# An antibody Fv against an Anaerococcus cold-shock domain

The target is a cold-shock DNA-binding domain protein from Anaerococcus.

Target sequence: MKMEGKVKFFDNKKGFGFIESESGDYFFHYSEIISDKVYKTIENGARVEFDVKDFGRGDTAFNVKKRS

Starting antibody Fv: VH: EVQLVESGGGLVKPGGSLRLSCAASGFLVSSSAMHWVRQTPEKRLEWVATISPSSGETYFPDSVKGRFTISRDNAKNSLYLQMNSLRAEDTAVYYCARDMNSYDDVNSYSMHVWGQGTTVTVSS VL: DIVMTQTPLSLSVTPGQPASISCKSSQRLGDDSENASLNWYLQKPGQSPQLLIYYVSYRRSGVPDRFSGSGSGTDFTLKISRVEAEDVGVYYCMQGEEDPLTFGGGTKVEIK

Structure prediction before any mutation:
Amino acid sequence: MKMEGKVKFFDNKKGFGFIESESGDYFFHYSEIISDKVYKTIENGARVEFDVKDFGRGDTAFNVKKRS
Amino acid sequence: EVQLVESGGGLVKPGGSLRLSCAASGFLVSSSAMHWVRQTPEKRLEWVATISPSSGETYFPDSVKGRFTISRDNAKNSLYLQMNSLRAEDTAVYYCARDMNSYDDVNSYSMHVWGQGTTVTVSS
Amino acid sequence: DIVMTQTPLSLSVTPGQPASISCKSSQRLGDDSENASLNWYLQKPGQSPQLLIYYVSYRRSGVPDRFSGSGSGTDFTLKISRVEAEDVGVYYCMQGEEDPLTFGGGTKVEIK
């Protein structure tokens, strides 16, 4: 399921962050960031689209892609 | 809606055993780090156990290590705390909690959802 | 073990006035340039704890913006800009990055 939101923060050293969306906060791991770069990173406040699995990974974001 | 409901608390004598259950709904217990946290009669909060989401690795403070075991049953979507060799200082309200962290390799915990608690009293 | 020390132990606040709660850790939380895994919980009378603030300063969805968290290193603060009756309860800080996970001793907030 495709969702949209805004990155609250991303911790470059610990490799995780949170996305704020209309339906709440979504946890994401650095490995889910869609990027051409070797170090996967994303700036705070970035607008993103992401996938949420049907049921079961809680509020976890997958395939996080910057929109603008 | 995410909910956690604890059960299995009660009165037990020192040296006894008790098994707490936490029924989860609205998410899979294996998809997030899950914790047990207790609140003493003095209202102090103490972490007592964690189970990691994917690997199922378990962690305990020294005060309960070797006496308590955390486990989950994915078919029943439930979390358990087995408490053995109970002591008076184990008297508390026991909460299960779902963490925001869903990855094994992230060492950052924020206990997002808490159950209502179940009371354990250890007294002779 | 990281000891989390909260001050004050209790606050009695006139409605509409600000409140400030300090949480100090016995060792540095976080790394040089990143925020720490420092959380704030509120336990309202007769309820279980609820997460207000995570990662020092980020409000959980649905938490009013009169709540703000700040700090770094060993010194962290929760502020309530205008205390309301529904804010009554015990506030706990927690560090979520070092085993064992540890909570502060709590700060009771009351309306006078």

The site centres on strands bearing Phe9, Phe16, Phe18, Phe27 and His29, with charged residues such as Lys8, Asp11, Lys14, Asp25 and Asp59 nearby.

Binder residues carry the prefix H: (heavy chain) or L: (light chain) and are numbered sequentially along each chain. Unprefixed residues belong to the target. Every structure and binding outcome here is computed rather than measured. Each trial modifies the current lead, initially the starting Fv, and is compared with it.

## Trial 1

Say the binder receives H:S108D + L:N35Y + L:Y55V. Gain, loss, or no real change in predicted binding?

Result: A predicted gain, and this becomes the current lead. H:Asp108 keeps the serine's contact with Phe16 and adds a salt bridge to Lys14. Where asparagine only grazed Asp11, L:Tyr35 rests against Phe9 and Asp11 and hydrogen-bonds to Asn44 and, through its backbone, Lys14. L:Val55 keeps Phe9 but gives up Asp11 and Phe16. The additions seem to outweigh the losses, though no single substitution can be credited.

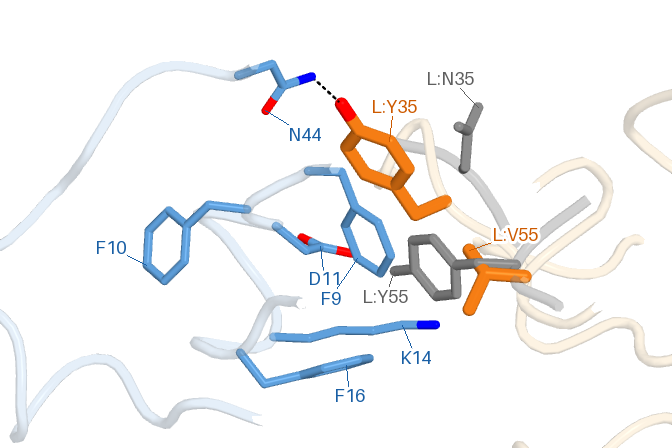
L:N35Y + L:Y55V near Phe9, Asp11, Phe16 and Asn44, with old side chains gray, new ones orange and target residues blue. Each close-up shows one of several predicted models, with close polar atoms joined by dashes; the discussion ignores those that don't recur across predictions.

## Trial 2

Is modelled binding enhanced by H:S31D + H:V106L?

Result: No, it is predicted to diminish, and the lead stands. H:Asp31 bridges to Lys53 where serine had no steady partner, and H:Leu106 adds His29 to the valine's Phe16 and Phe27 contacts. However, H:Met100 loses Asp25 and Tyr26, and H:Asn101 loses Phe27, so leucine may unsettle their shared loop, CDR-H3.

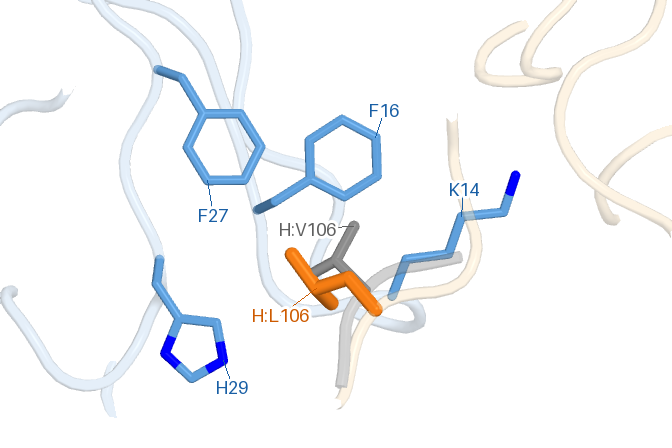
H:V106L beside Phe16, Phe27 and His29.

## Trial 3

Is predicted binding gained or reduced with L:Y35R + L:E97W?

Result: Greatly reduced in the prediction, so neither is kept. In the lead, L:Tyr35 lies against Phe9 and L:Glu97 pairs with Lys14. The variant cannot be placed reliably on the target, so its contacts are unknown, though removing that ring and that charge is a plausible cause.

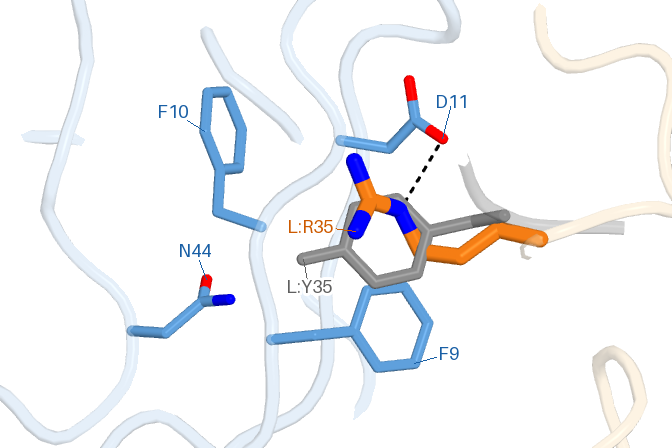
L:Y35R with Phe9, Asp11 and Asn44.

## Trial 4

Give a verdict on H:L28S + L:Y35N: tighter, looser, or the same modelled binding?

Result: About the same, as modelled, and the lead stays. H:Ser28 loses the leucine's contact with Phe55 and only brushes Asp54. L:Asn35 gives up Asn44 but still meets Phe9 and hydrogen-bonds to Asp11 and Lys14. Tyrosine therefore appears dispensable at this CDR-L1 position.

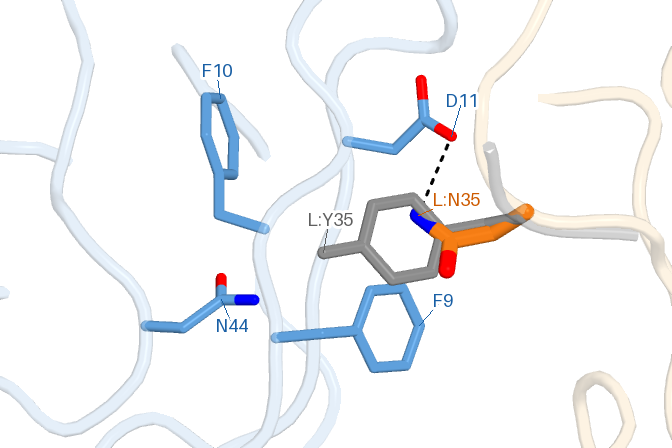
L:Y35N near Phe9, Asp11 and Asn44.

## Trial 5

Predict the consequence of H:M100W + H:V106I for target engagement.

Result: Probably stronger engagement, and both substitutions enter the lead. Like the methionine, H:Trp100 contacts Phe18, Asp25 and Asp59, but it trades Tyr26 for Phe27 and hydrogen-bonds to the Asp25 backbone. H:Ile106 keeps Phe16 and Phe27 and reaches His29, while H:His112 gains a hydrogen bond to Asp59. The larger side chains may cover the aromatic surface better, with isoleucine preserving the beta-branched shape that leucine lacks.

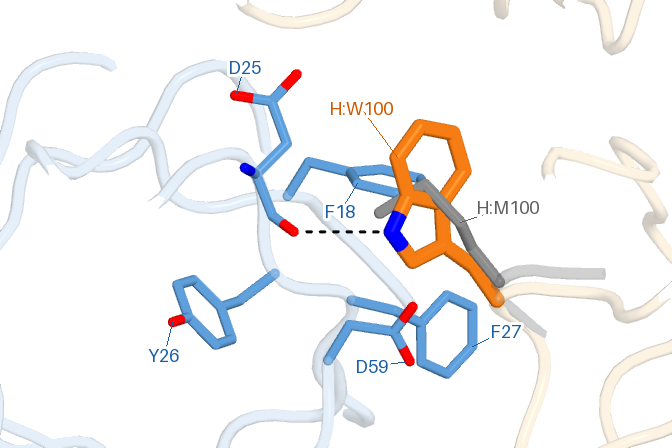
H:M100W among Phe18, Asp25, Tyr26, Phe27 and Asp59.

## Trial 6

Does L:S33H + L:Y54H + L:S61K cost anything in predicted binding?

Result: Yes, a large loss is predicted, and the lead is retained. In the lead, L:Ser33 hydrogen-bonds to Asp11, L:Ser61 sits against Gly24, and the framework residue L:Tyr54 contacts Phe18 while bonding to Lys8 and Asp25. The variant yields no trustworthy complex, so the damage cannot be traced to one substitution.

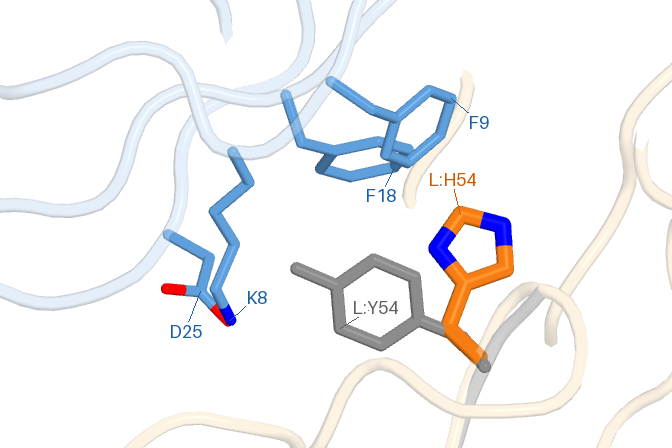
L:Y54H overlaid on the earlier design's pose, near Lys8, Phe18 and Asp25.

## Trial 7

Say we introduce H:I106T + L:Y58I + L:E97T. Gain, loss, or no real change in computed binding?

Result: A large computed loss, and none is carried forward. H:Thr106 keeps Phe16 and Phe27 but loses His29, and L:Thr97 cannot form the glutamate's salt bridge to Lys14. L:Ile58 meets Lys8 and Phe9 as tyrosine did. The missing charge and a more polar side chain on the aromatic patch are likely contributors.

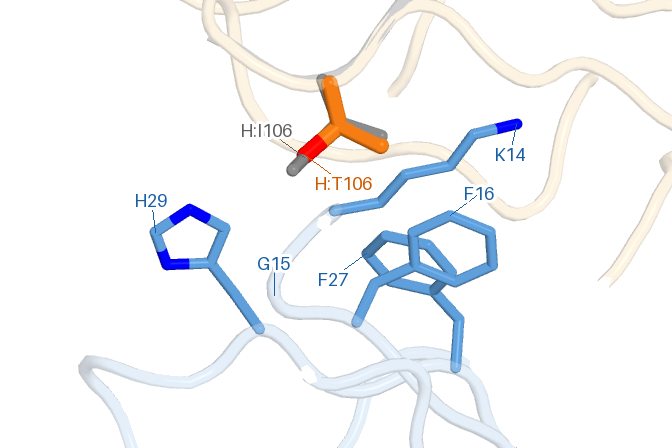
H:I106T beside Phe16, Phe27 and His29.

## Trial 8

Is predicted binding enhanced by H:D108E + L:E97K?

Result: No, it is expected to diminish, leaving the lead unchanged. H:Glu108 preserves the aspartate's contacts, including the Lys14 salt bridge. L:Lys97 loses the glutamate's bridge to that lysine and finds no steady partner, and the bond from L:Ser33 to Asp11 disappears. Charge reversal looks the likelier culprit.

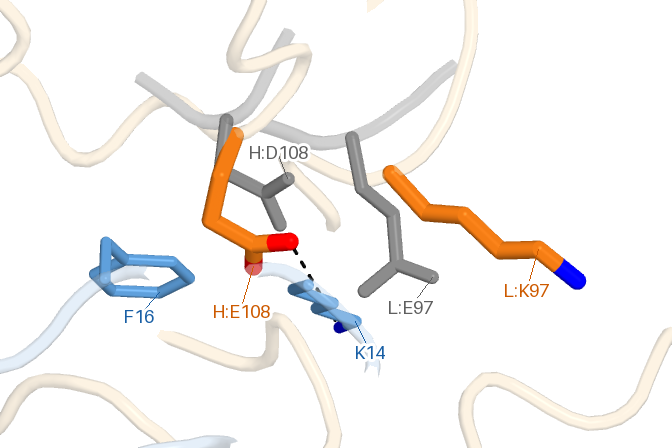
H:D108E + L:E97K with Lys14 and Phe16.

## Trial 9

Is modelled binding gained or reduced with H:I106D + L:R60K?

Result: Sharply reduced in the model, so the lead stands. H:Asp106 only skims Phe16, where isoleucine covered Phe16, Phe27 and His29. Nearby, H:Asn101 loses its packing with Phe27, as does H:Asp105 with His29. L:Lys60, like the arginine, hardly reaches Asp25, so the cost probably comes from placing a carboxylate against aromatic rings.

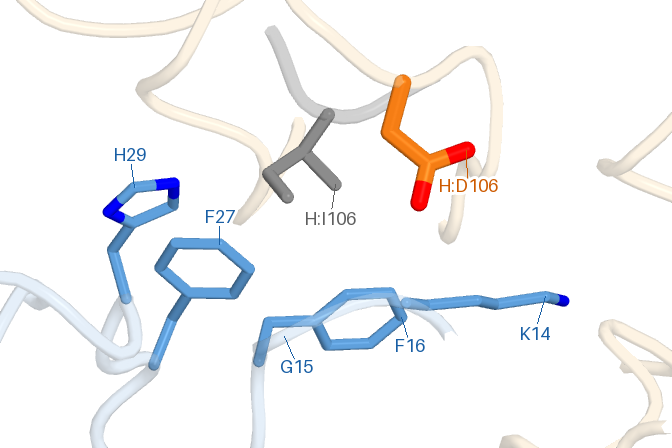
H:I106D near Phe16, Phe27 and His29.

## Trial 10

Give a verdict on L:Y35W + L:E97R: tighter, looser, or the same predicted binding?

Result: Looser, by prediction, and both are dropped. L:Trp35 retains the tyrosine's contacts except the hydrogen bond to Asn44. L:Arg97 still touches Lys14, but a salt bridge has become a pair of neighbouring positive charges, which presumably repel.

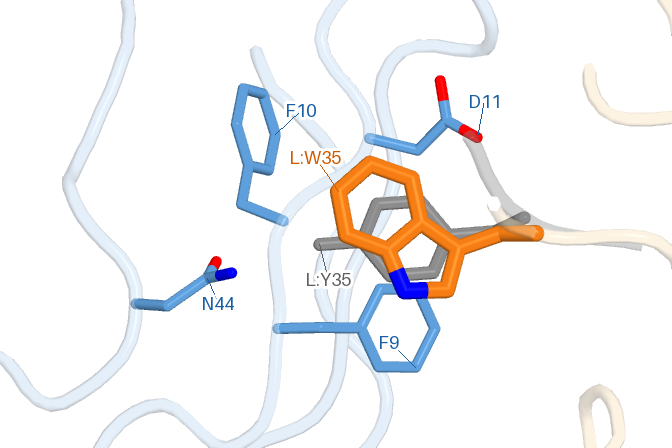
L:Y35W beside Phe9, Asp11 and Asn44.

## Trial 11

Predict the consequence of H:D108P + L:S37I for target engagement.

Result: Probably weaker engagement, and the lead stays. H:Pro108 contacts Phe16 and Phe27 but forfeits the Lys14 salt bridge, and H:Asn101 loses Phe27. L:Ile37 settles against Phe16, which serine only grazed. The extra nonpolar contact apparently fails to compensate, and proline may also constrain the loop.

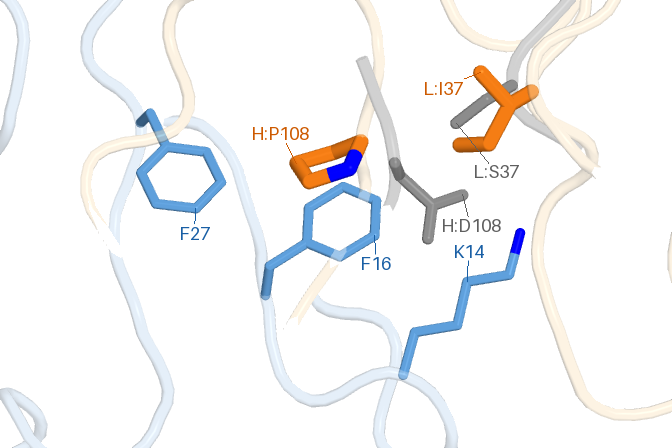
H:D108P + L:S37I with Lys14, Phe16 and Phe27.

## Trial 12

Does L:D32Q + L:Y58F cost anything in computed binding?

Result: No real cost; predicted binding holds, and the lead is unchanged. L:Gln32 has the same marginal contact with Lys13 as the aspartate. L:Phe58 keeps the tyrosine's contacts with Lys8 and Phe9, suggesting that the hydroxyl contributes little.

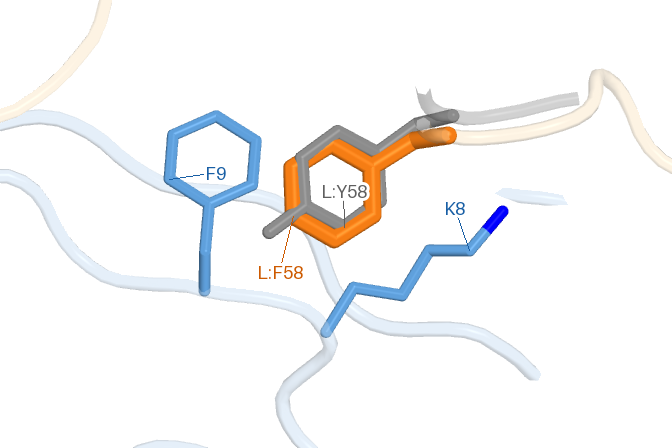
L:Y58F beside Lys8 and Phe9.

## Trial 13

Say the binder carries H:S102G + H:S110I. Gain, loss, or no real change in predicted binding?

Result: A predicted gain, and this becomes the current lead. H:Gly102 surrenders the serine's hydrogen bond to Thr60 and only brushes Phe27. H:Ile110 lies against Phe18 where serine had no steady contact, and H:Trp100 gains a hydrogen bond to the Asp59 backbone. Added hydrophobic coverage may explain the gain, though glycine could also help the loop adjust.

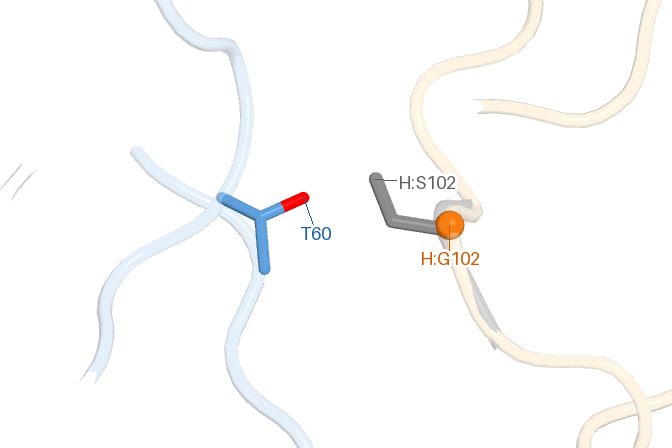
H:S102G next to Thr60.

## Trial 14

Is modelled binding enhanced by H:D108M + L:S37W?

Result: No, it is predicted to fall steeply, and neither is adopted. H:Met108 loses the aspartate's Lys14 salt bridge and Phe16 contact. L:Trp37 meets Phe16 more fully than serine did, but L:Glu97 and L:Tyr35 lose their bonds to Lys14, and H:Ile106 loses Phe27. Lost charge and added bulk seem to disrupt the network around Lys14.

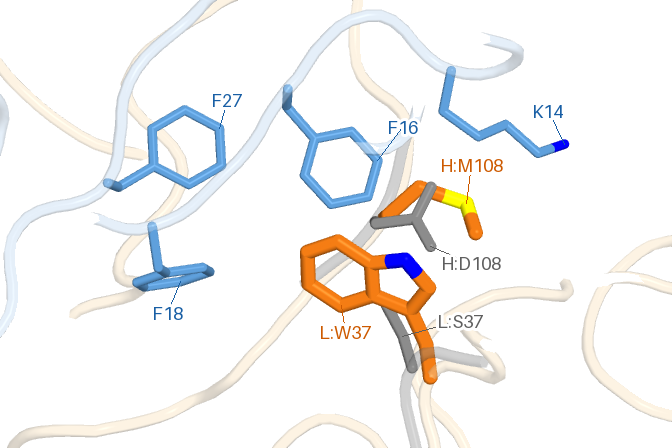
H:D108M + L:S37W among Lys14, Phe16, Phe18 and Phe27.

## Trial 15

Is predicted binding gained or reduced with H:D99Y + L:S61I?

Result: Greatly reduced in the prediction, and the lead stands. In the lead, H:Asp99 only grazes Asp59, and L:Ser61 only grazes Gly24 and Asp25. The variant has no dependable binding orientation, and those faint contacts do not explain so large a loss.

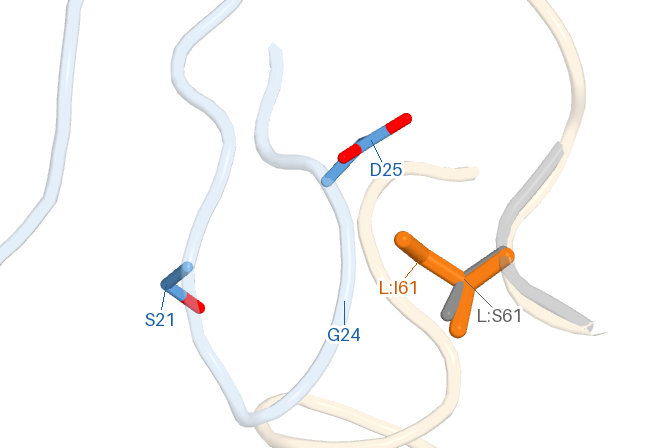
L:S61I overlaid on the earlier design's pose, near Ser21, Gly24 and Asp25.

## What this target wants from a binder

The best design is the lead from trial 13, predicted to bind far better than the start. It carries H:M100W + H:S102G + H:V106I + H:S108D + H:S110I + L:N35Y + L:Y55V.

Final sequence: VH: EVQLVESGGGLVKPGGSLRLSCAASGFLVSSSAMHWVRQTPEKRLEWVATISPSSGETYFPDSVKGRFTISRDNAKNSLYLQMNSLRAEDTAVYYCARDWNGYDDINDYIMHVWGQGTTVTVSS VL: DIVMTQTPLSLSVTPGQPASISCKSSQRLGDDSEYASLNWYLQKPGQSPQLLIYVVSYRRSGVPDRFSGSGSGTDFTLKISRVEAEDVGVYYCMQGEEDPLTFGGGTKVEIK

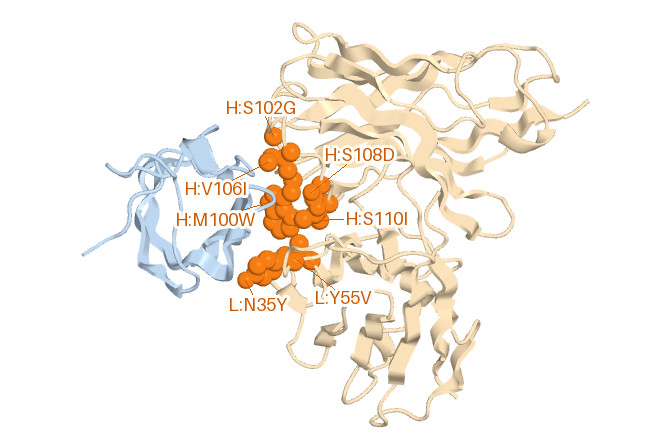
The whole final complex, with the target pale blue, the binder pale orange and side chains that differ from the start as orange spheres.

Because substitutions always come in groups, preferences at single positions are inferences. The predictions favor nonpolar CDR-H3 side chains across the aromatic face: H:Trp100 over Phe18 and Phe27, H:Ile106 over Phe16, Phe27 and His29, and H:Ile110 against Phe18. L:Val55 and L:Tyr58 extend this coverage to Phe9, with phenylalanine tolerated in place of L:Tyr58 and asparagine in place of L:Tyr35.

Around that face, they favor complementary polar partners, especially the acids H:Asp108 and L:Glu97 at Lys14. In the final model, H:Arg98 and H:His112 also engage Asp59, H:Tyr103 bonds to Glu32, H:Asp105 to His29, and L:Tyr54 to Lys8 and Asp25.

The predictions disfavor variants that remove either acid near Lys14 or put leucine, threonine or aspartate at H:106. They also warrant caution about enlarging L:Ser37 or L:Ser61, and about any new contact that comes at the expense of the Lys14 salt bridges.